# Nanobody substitutions against a Hymenobacter DUF6630 protein

The site on this DUF6630 domain-containing protein from Hymenobacter posed a mixed chemical problem. Hydrophobic side chains and exposed strand backbone lay beside acidic loops and the acidic end of a helix. A binder had to cover the greasy surface while offering partners to the polar groups it shielded from water.

Every structure and outcome here was computed rather than measured, so effects on binding are at best plausible predictions.

Target sequence: MNSTSLNQFIQLFTLDDAAATQRVSERLALVLRNPEMYAERFAEELEERGIVAPLPPQELRDIALIDALLSEDLAWESDWNDTAPTIAEGLNEILAQQKRAARLKPTTLAGRREPGPEQLDTVHDALEKLGLALVLFTLDSDSYPLGIVAEEQVEQVRALAGELGFEVVVY

Starting nanobody (VHH): QVQLVESGGGLVQVGGSLRLSCVVSGSISDNYIIGWYRQAPGKRREMVADIKNERNILYAGSVKGRFTISRDNAKKTSYLQMNNVKPEDTGVYYCRLLYNEVYWGQGTQVTVSS

Predicted structure:
Amino acid sequence: MNSTSLNQFIQLFTLDDAAATQRVSERLALVLRNPEMYAERFAEELEERGIVAPLPPQELRDIALIDALLSEDLAWESDWNDTAPTIAEGLNEILAQQKRAARLKPTTLAGRREPGPEQLDTVHDALEKLGLALVLFTLDSDSYPLGIVAEEQVEQVRALAGELGFEVVVY
Amino acid sequence: QVQLVESGGGLVQVGGSLRLSCVVSGSISDNYIIGWYRQAPGKRREMVADIKNERNILYAGSVKGRFTISRDNAKKTSYLQMNNVKPEDTGVYYCRLLYNEVYWGQGTQVTVSS
């Protein structure tokens, strides 16, 4: 367990918010060090997701990351049938929390009517024009839990996630 | 590292059937979404079908009831069974893998003739 790598990873999402970095890092340090204690301490949140039995440690780590970032408004859980405009509205809340001035323009993203993973491609293409990249925190859900990082940090996100044992998709 | 190779494209008559295959090479887990996208000349690429598992399958409205997507995790392969094909199904069919990032295949041509 490397607390420096964990702090560096979390800072890619929290940016200059040292208090948020501390809160998220401490929560994730718990799941990384003692997944059983994490499951006990956060049992109510897990139950709200319908999780009442022990998860493999990998799944628990991914859920803990999602829940920690959601608690700081640094993630957005998209429904599988959301379209790009709806997803963009949710991602704009993350941009605001990250204190970024850039915004997605949901009305410019209307044009694909079928739900599904293609909607994420559309949103990512729009983020890329702003110098940003979409992160999908798990493929093991009927929802798409999403985050945003700087495009130039994509390889750092992949490297640190791998070191820490987080299975994420980086667009 | 990760590569996608499509096969099975070709000529097929209206109302006929064709089966496309996409083989994923490289060291990956079974935790991925794989799908088929198509592009007709002069048009944008569109989703045809995506599959995570037997409970999580999506189809474009234009192909529902005619096309079936499946996957074989042991072979790291996705199949697109195209039945009752129509002229508007003509195009280049691309395999798409969502895993640790997005991967695309080179495409395989499907031409529906009357």

Numbering runs sequentially along each chain and follows no antibody scheme. Residues belong to the binder unless marked as the target's. Each mutant was built on and compared with the baseline, the best design up to that point.

## 1. Y99N+E101G

In CDR3, Y99 grazed target L139 and V169, while E101 grazed target R158, V169 and V170. The mutant scored below the baseline. It could not be placed reliably on the target, and such light original contacts offered little explanation.

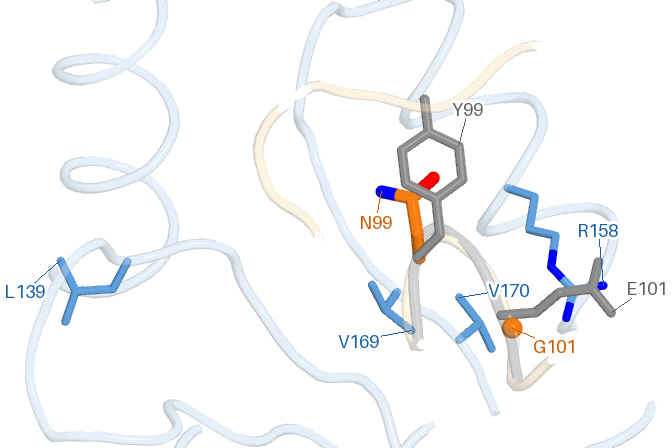
Y99N+E101G near target L139, R158, V169 and V170, with old side chains gray, new ones orange and target residues blue. In every panel, a dashed line is a polar contact in that particular model; the description keeps to bonds found in a majority of the models.

## 2. Y99N+N100Q

The same replacement of the lightly touching Y99 came with a longer amide at N100, whose backbone hydrogen-bonded to that of target V170. This pair scored far below the baseline. No dependable pose emerged; changing adjacent residues may have disturbed how CDR3 met the target strand.

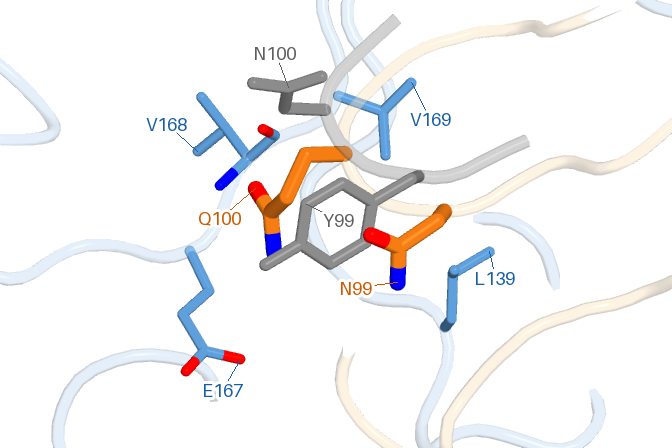
Y99N+N100Q beside target L139, E167, V168 and V169.

## 3. S29Y+E101G

S29 in CDR1, which had no steady partner, became an aromatic residue, and E101 lost its side chain near target R158. The result scored far below the baseline. With the binding geometry uncertain, neither substitution could be singled out.

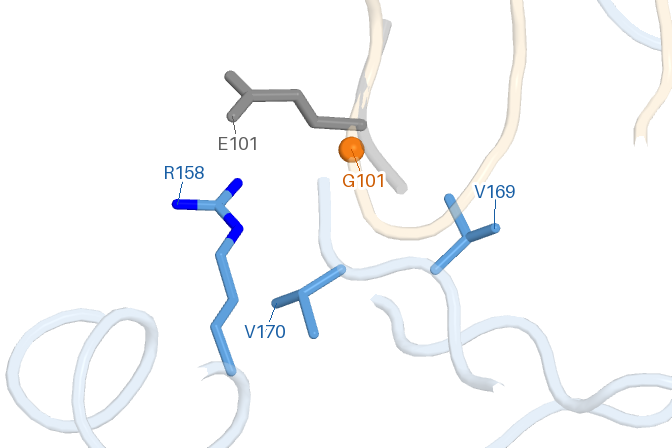
E101G with target R158, V169 and V170.

## 4. D50I+E101D

D50 in CDR2, resting against target P117, became hydrophobic, and the peripheral E101 was shortened by one carbon. Together they scored far below the baseline. The complex was poorly defined. Branched isoleucine may have fitted badly beside the proline, though its effect was not isolated.

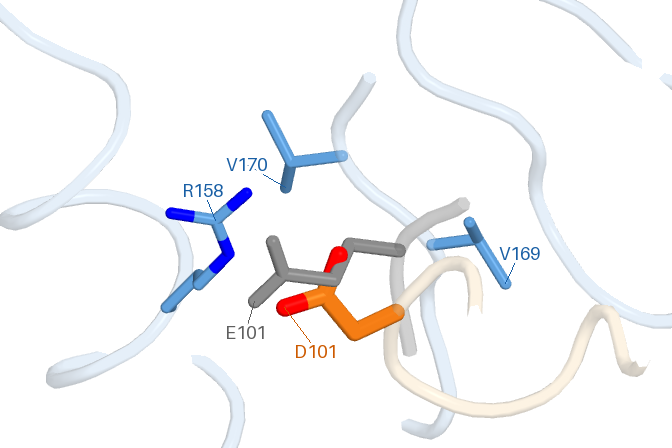
E101D with target R158, V169 and V170.

## 5. K52P+E101P

Prolines replaced K52 in CDR2, which hydrogen-bonded to the backbone of target L139, and E101 at the interface rim. The mutant scored far below the baseline and had no reliable pose. Proline cannot donate lysine's hydrogen bond and restricts the backbone, so either loop could have suffered.

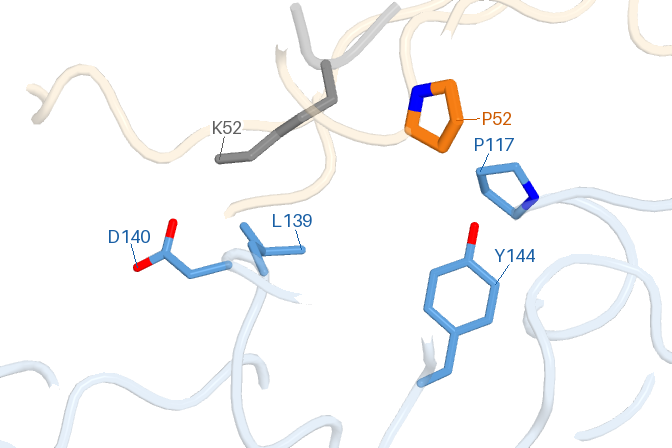
K52P laid onto the earlier design's pose, near target P117, L139, D140 and Y144.

## 6. L98V+Y99F

L98 in CDR3 lay against target L139, V169 and Y171, with Y99 brushing the first two. Trimming both side chains gave a design that scored below the baseline.

V98 retained only target V169. F99 made glancing contacts, and K52 gained packing against target L139. Valine's shorter reach probably covered the hydrophobic patch less well in this pose, although the missing tyrosine hydroxyl could also have mattered.

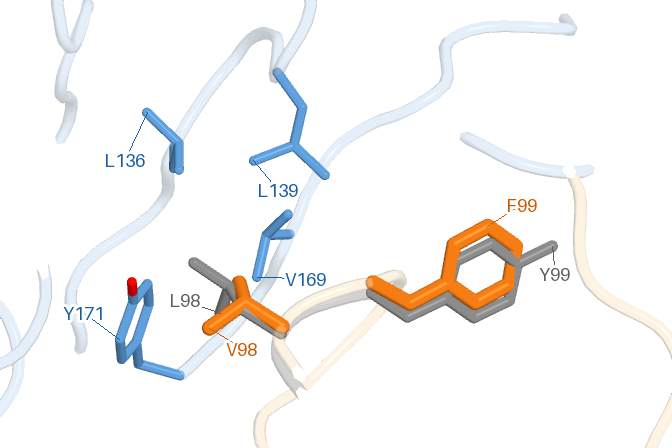
L98V+Y99F among target L136, L139, V169 and Y171.

## 7. Y99W+N100D

A larger ring replaced Y99 at the edge of target L139 and V169, and an acid replaced N100, the backbone partner of target V170. This mutant scored below the baseline. Its placement was uncertain, leaving ring bulk and added negative charge near an acidic surface as possible causes.

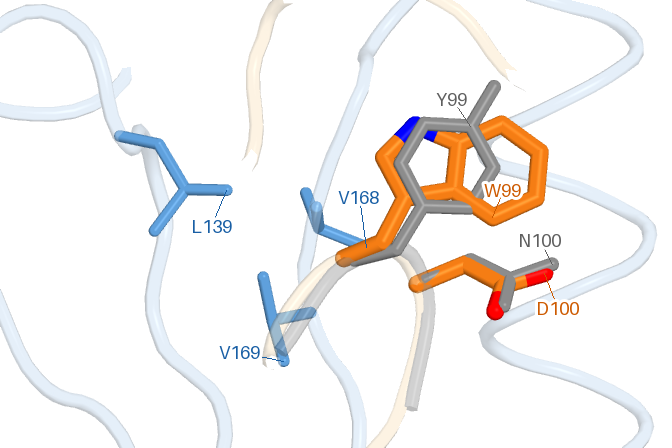
Y99W+N100D near target L139, V168 and V169.

## 8. L58Q+R96F

L58 in CDR2 leaned on target W80, and R96 in CDR3 formed a salt bridge with target D121. With both replaced, the design scored far below the baseline. No convincing complex was predicted. Phenylalanine could not keep the charge pair, and glutamine was presumably a poorer partner for the indole ring.

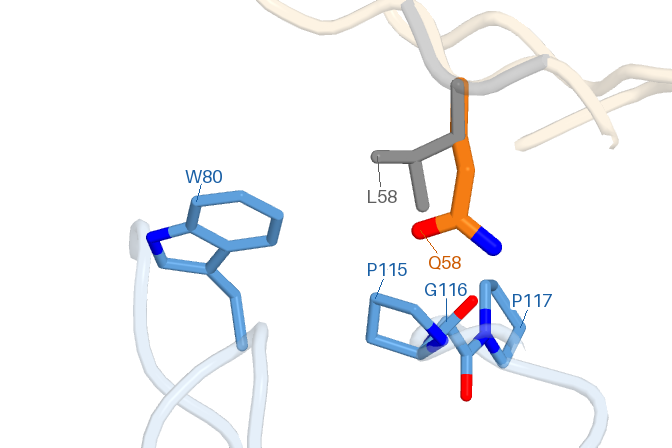
L58Q superimposed on the earlier design's pose, with target W80, P115, G116 and P117.

## 9. K52I+L98V

Branched hydrophobic residues replaced K52, the donor to target L139's backbone, and L98, which covered target L139, V169 and Y171. The pair scored far below the baseline, without a trustworthy pose. Losing a hydrogen bond and hydrophobic reach at once was a likely cause.

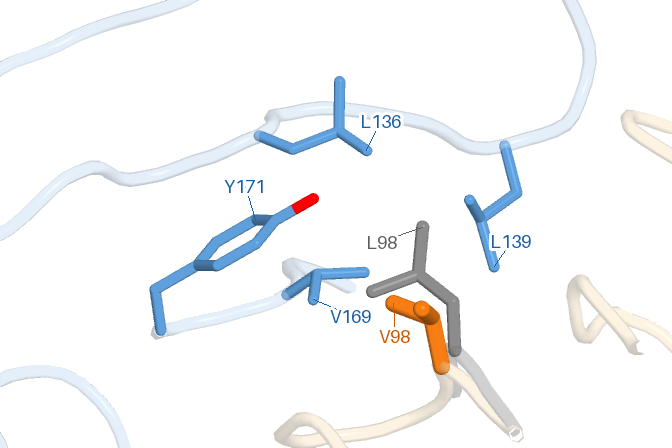
L98V laid onto the earlier design's pose, among target L136, L139, V169 and Y171.

## 10. N31Y+V102H

N31 in CDR1 sat against target L139, and V102 in CDR3 against target Y171. Given rings at both positions, the mutant scored far below the baseline. Its pose remained unresolved, but larger side chains may have crowded these existing contacts.

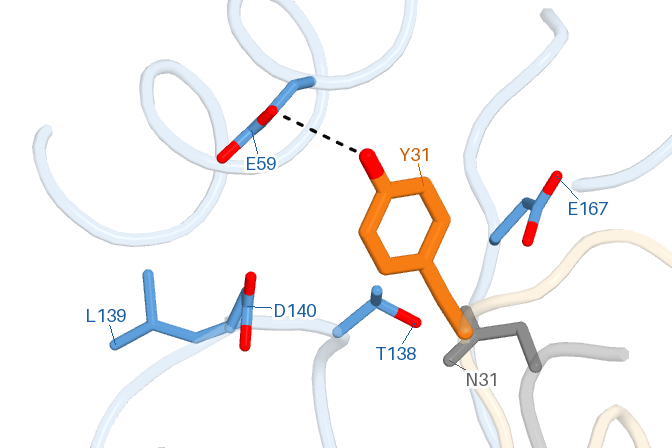
N31Y near target E59, T138, L139, D140 and E167.

## 11. S29Y+N100Q

Tyrosine replaced the unengaged S29, and glutamine replaced N100, which paired with the backbone of target V170. The combination scored far above the baseline, and both substitutions were carried forward.

Q100 kept that pairing and added a backbone hydrogen bond with target R158, while Y29 brushed target E167. In the framework, Y37 traded packing against target E118 for a hydrogen bond to target D121. R44 gained a salt bridge with target E118, though it also approached the like charge of target R113. I33 and L98 lost their packing against target L139.

The interface appeared to have resettled around additional polar bonds. Each substitution had already appeared in a losing mutant, so the benefit probably depended on what accompanied it.

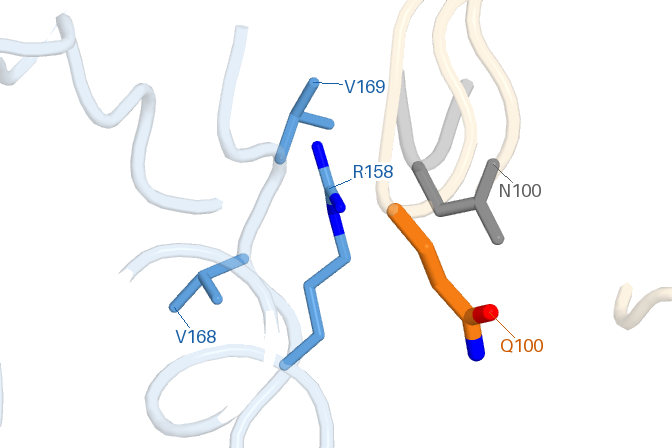
N100Q with target R158, V168 and V169.

## 12. L58M+E101G

In the new baseline, L58 rested on target W80 and E101 packed against target R158. Changing them to methionine and glycine produced a mutant that scored far below it.

M58 reached target P115 as well as W80, but G101 only skimmed target R158. Packing increased in CDR1, while the R44 salt bridge disappeared, as did hydrogen bonds from N31 to target E167 and N56 to target D140. The added packing apparently did not repay those losses.

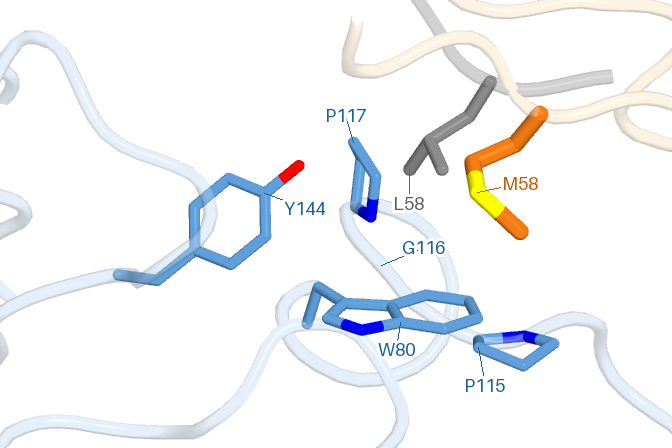
L58M beside target W80, P115, G116, P117 and Y144.

## 13. D30N+E101G

Two acids were removed: D30 in CDR1, which had no lasting contact, and E101, which lay against target R158. This design scored far below the baseline.

N30 remained unengaged, and G101 lost touch with target R158. Despite new packing elsewhere, N31, Y37 and R55 lost their polar bonds to target E167, D121 and D140, respectively. These distant changes suggested a shift across the interface.

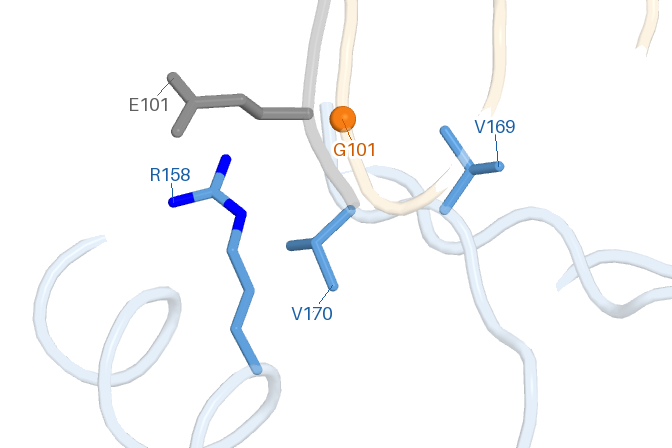
E101G near target R158, V169 and V170.

## 14. Y59F+Y99N

Both tyrosines were marginal contacts, Y59 in CDR2 with target E114 and Y99 with target V169. Their replacement scored below the baseline.

F59 and N99 still touched only lightly. Y29 gained packing and a hydrogen bond to the backbone of target V168, but N31, Y37 and R44 lost their bonds to target acids. That exchange may have been unfavorable overall.

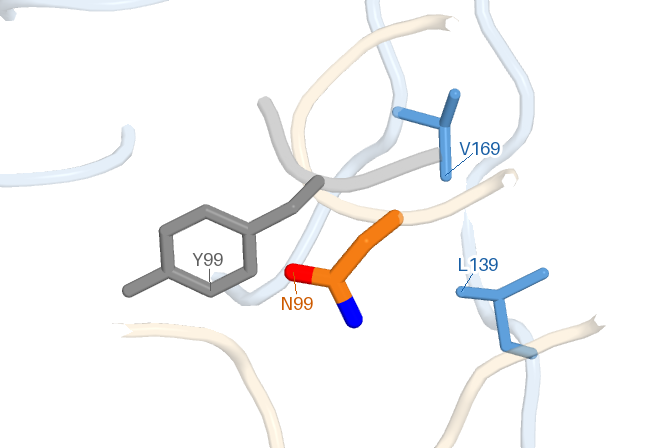
Y99N beside target L139 and V169.

## 15. L58M+Y59F

These conservative CDR2 substitutions altered L58, against target W80, and Y59, just within reach of target E114. The mutant scored below the baseline.

M58 again added target P115, and F59 kept its faint contact. N56 lost its hold on target D140 and S141, and R44 its salt bridge, which perhaps outweighed methionine's extra reach.

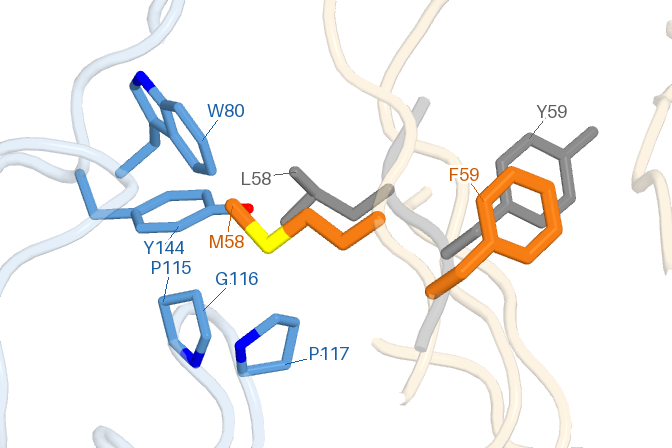
L58M+Y59F with target W80, P115, G116, P117 and Y144.

## 16. L58Y+L98F

Aromatic rings replaced the leucines that met target W80 and V169. The design scored far below the baseline and could not be positioned with confidence. One or both sites may have lacked room for a rigid ring.

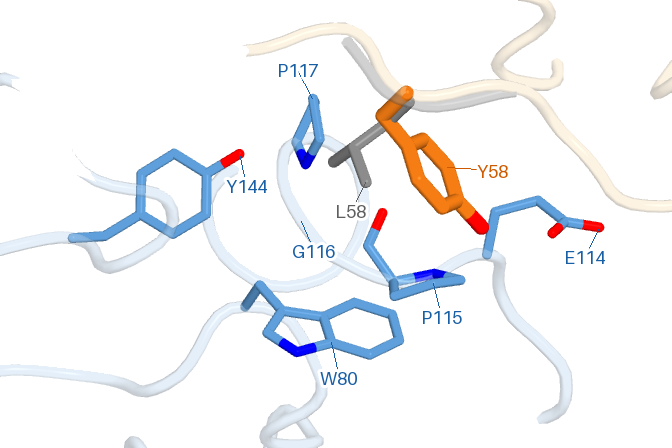
L58Y overlaid on the earlier design's pose, near target W80, E114, P115, G116, P117 and Y144.

## 17. Y99N+E101G

The first mutant's substitutions returned, now flanking Q100, where Y99 grazed target V169 and E101 rested against target R158. This time they scored above the baseline and were kept.

N99 and G101 made only light contacts. Y29 settled against target E167 and N31 against target T138. However, Y37, R44 and N56 lost polar bonds, and R44 approached target R112. Similar changes had accompanied losing mutants, so the contacts did not explain the gain. Asparagine and glycine both tolerate unusual backbone angles, and together they may have eased the turn around Q100.

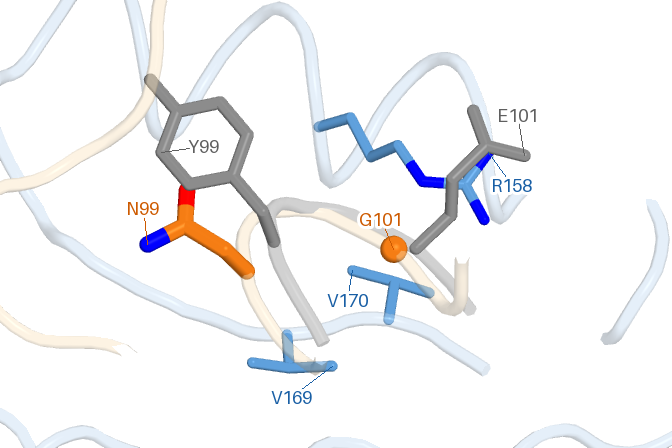
Y99N+E101G beside target R158, V169 and V170.

## The final design and what the target favored

The best design carried S29Y+Y99N+N100Q+E101G. It scored far above the starting nanobody, and its interface was predicted with confidence.

Final sequence: QVQLVESGGGLVQVGGSLRLSCVVSGSIYDNYIIGWYRQAPGKRREMVADIKNERNILYAGSVKGRFTISRDNAKKTSYLQMNNVKPEDTGVYYCRLLNQGVYWGQGTQVTVSS

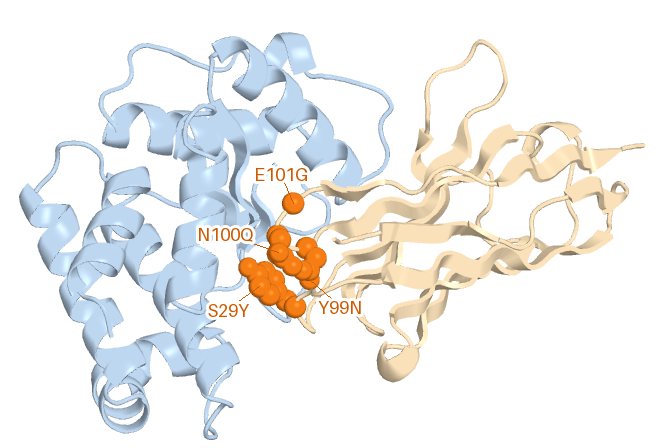
The whole final complex, with the target pale blue, the binder pale orange and side chains that differ from the start as orange spheres.

The predictions favored a CDR3 that paired with the target strand. Q100 made backbone hydrogen bonds with target V168, V170 and R158, while aliphatic L98 and V102 covered target V169 and Y171. R96 supplied a positive charge for target D121. In CDR1, aromatic Y29 and the small amide N31 met target E167.

At the target's acidic loop, the predictions favored hydrogen-bond donors and positive charge from CDR2. K52 bonded to the backbone of target L139, S141 and S143, and N53 and R55 engaged target D140. D50 and L58 rested on target P117 and P115.

The changes to avoid, by these predictions, were removing the charge at K52 or R96, making D50 hydrophobic, replacing L58 or L98, and placing rings at N31 or V102. All were tested in pairs, so individual blame remained uncertain. Asparagine at 99 and glycine at 101 were favored only together, and only with Y29 and Q100 already present.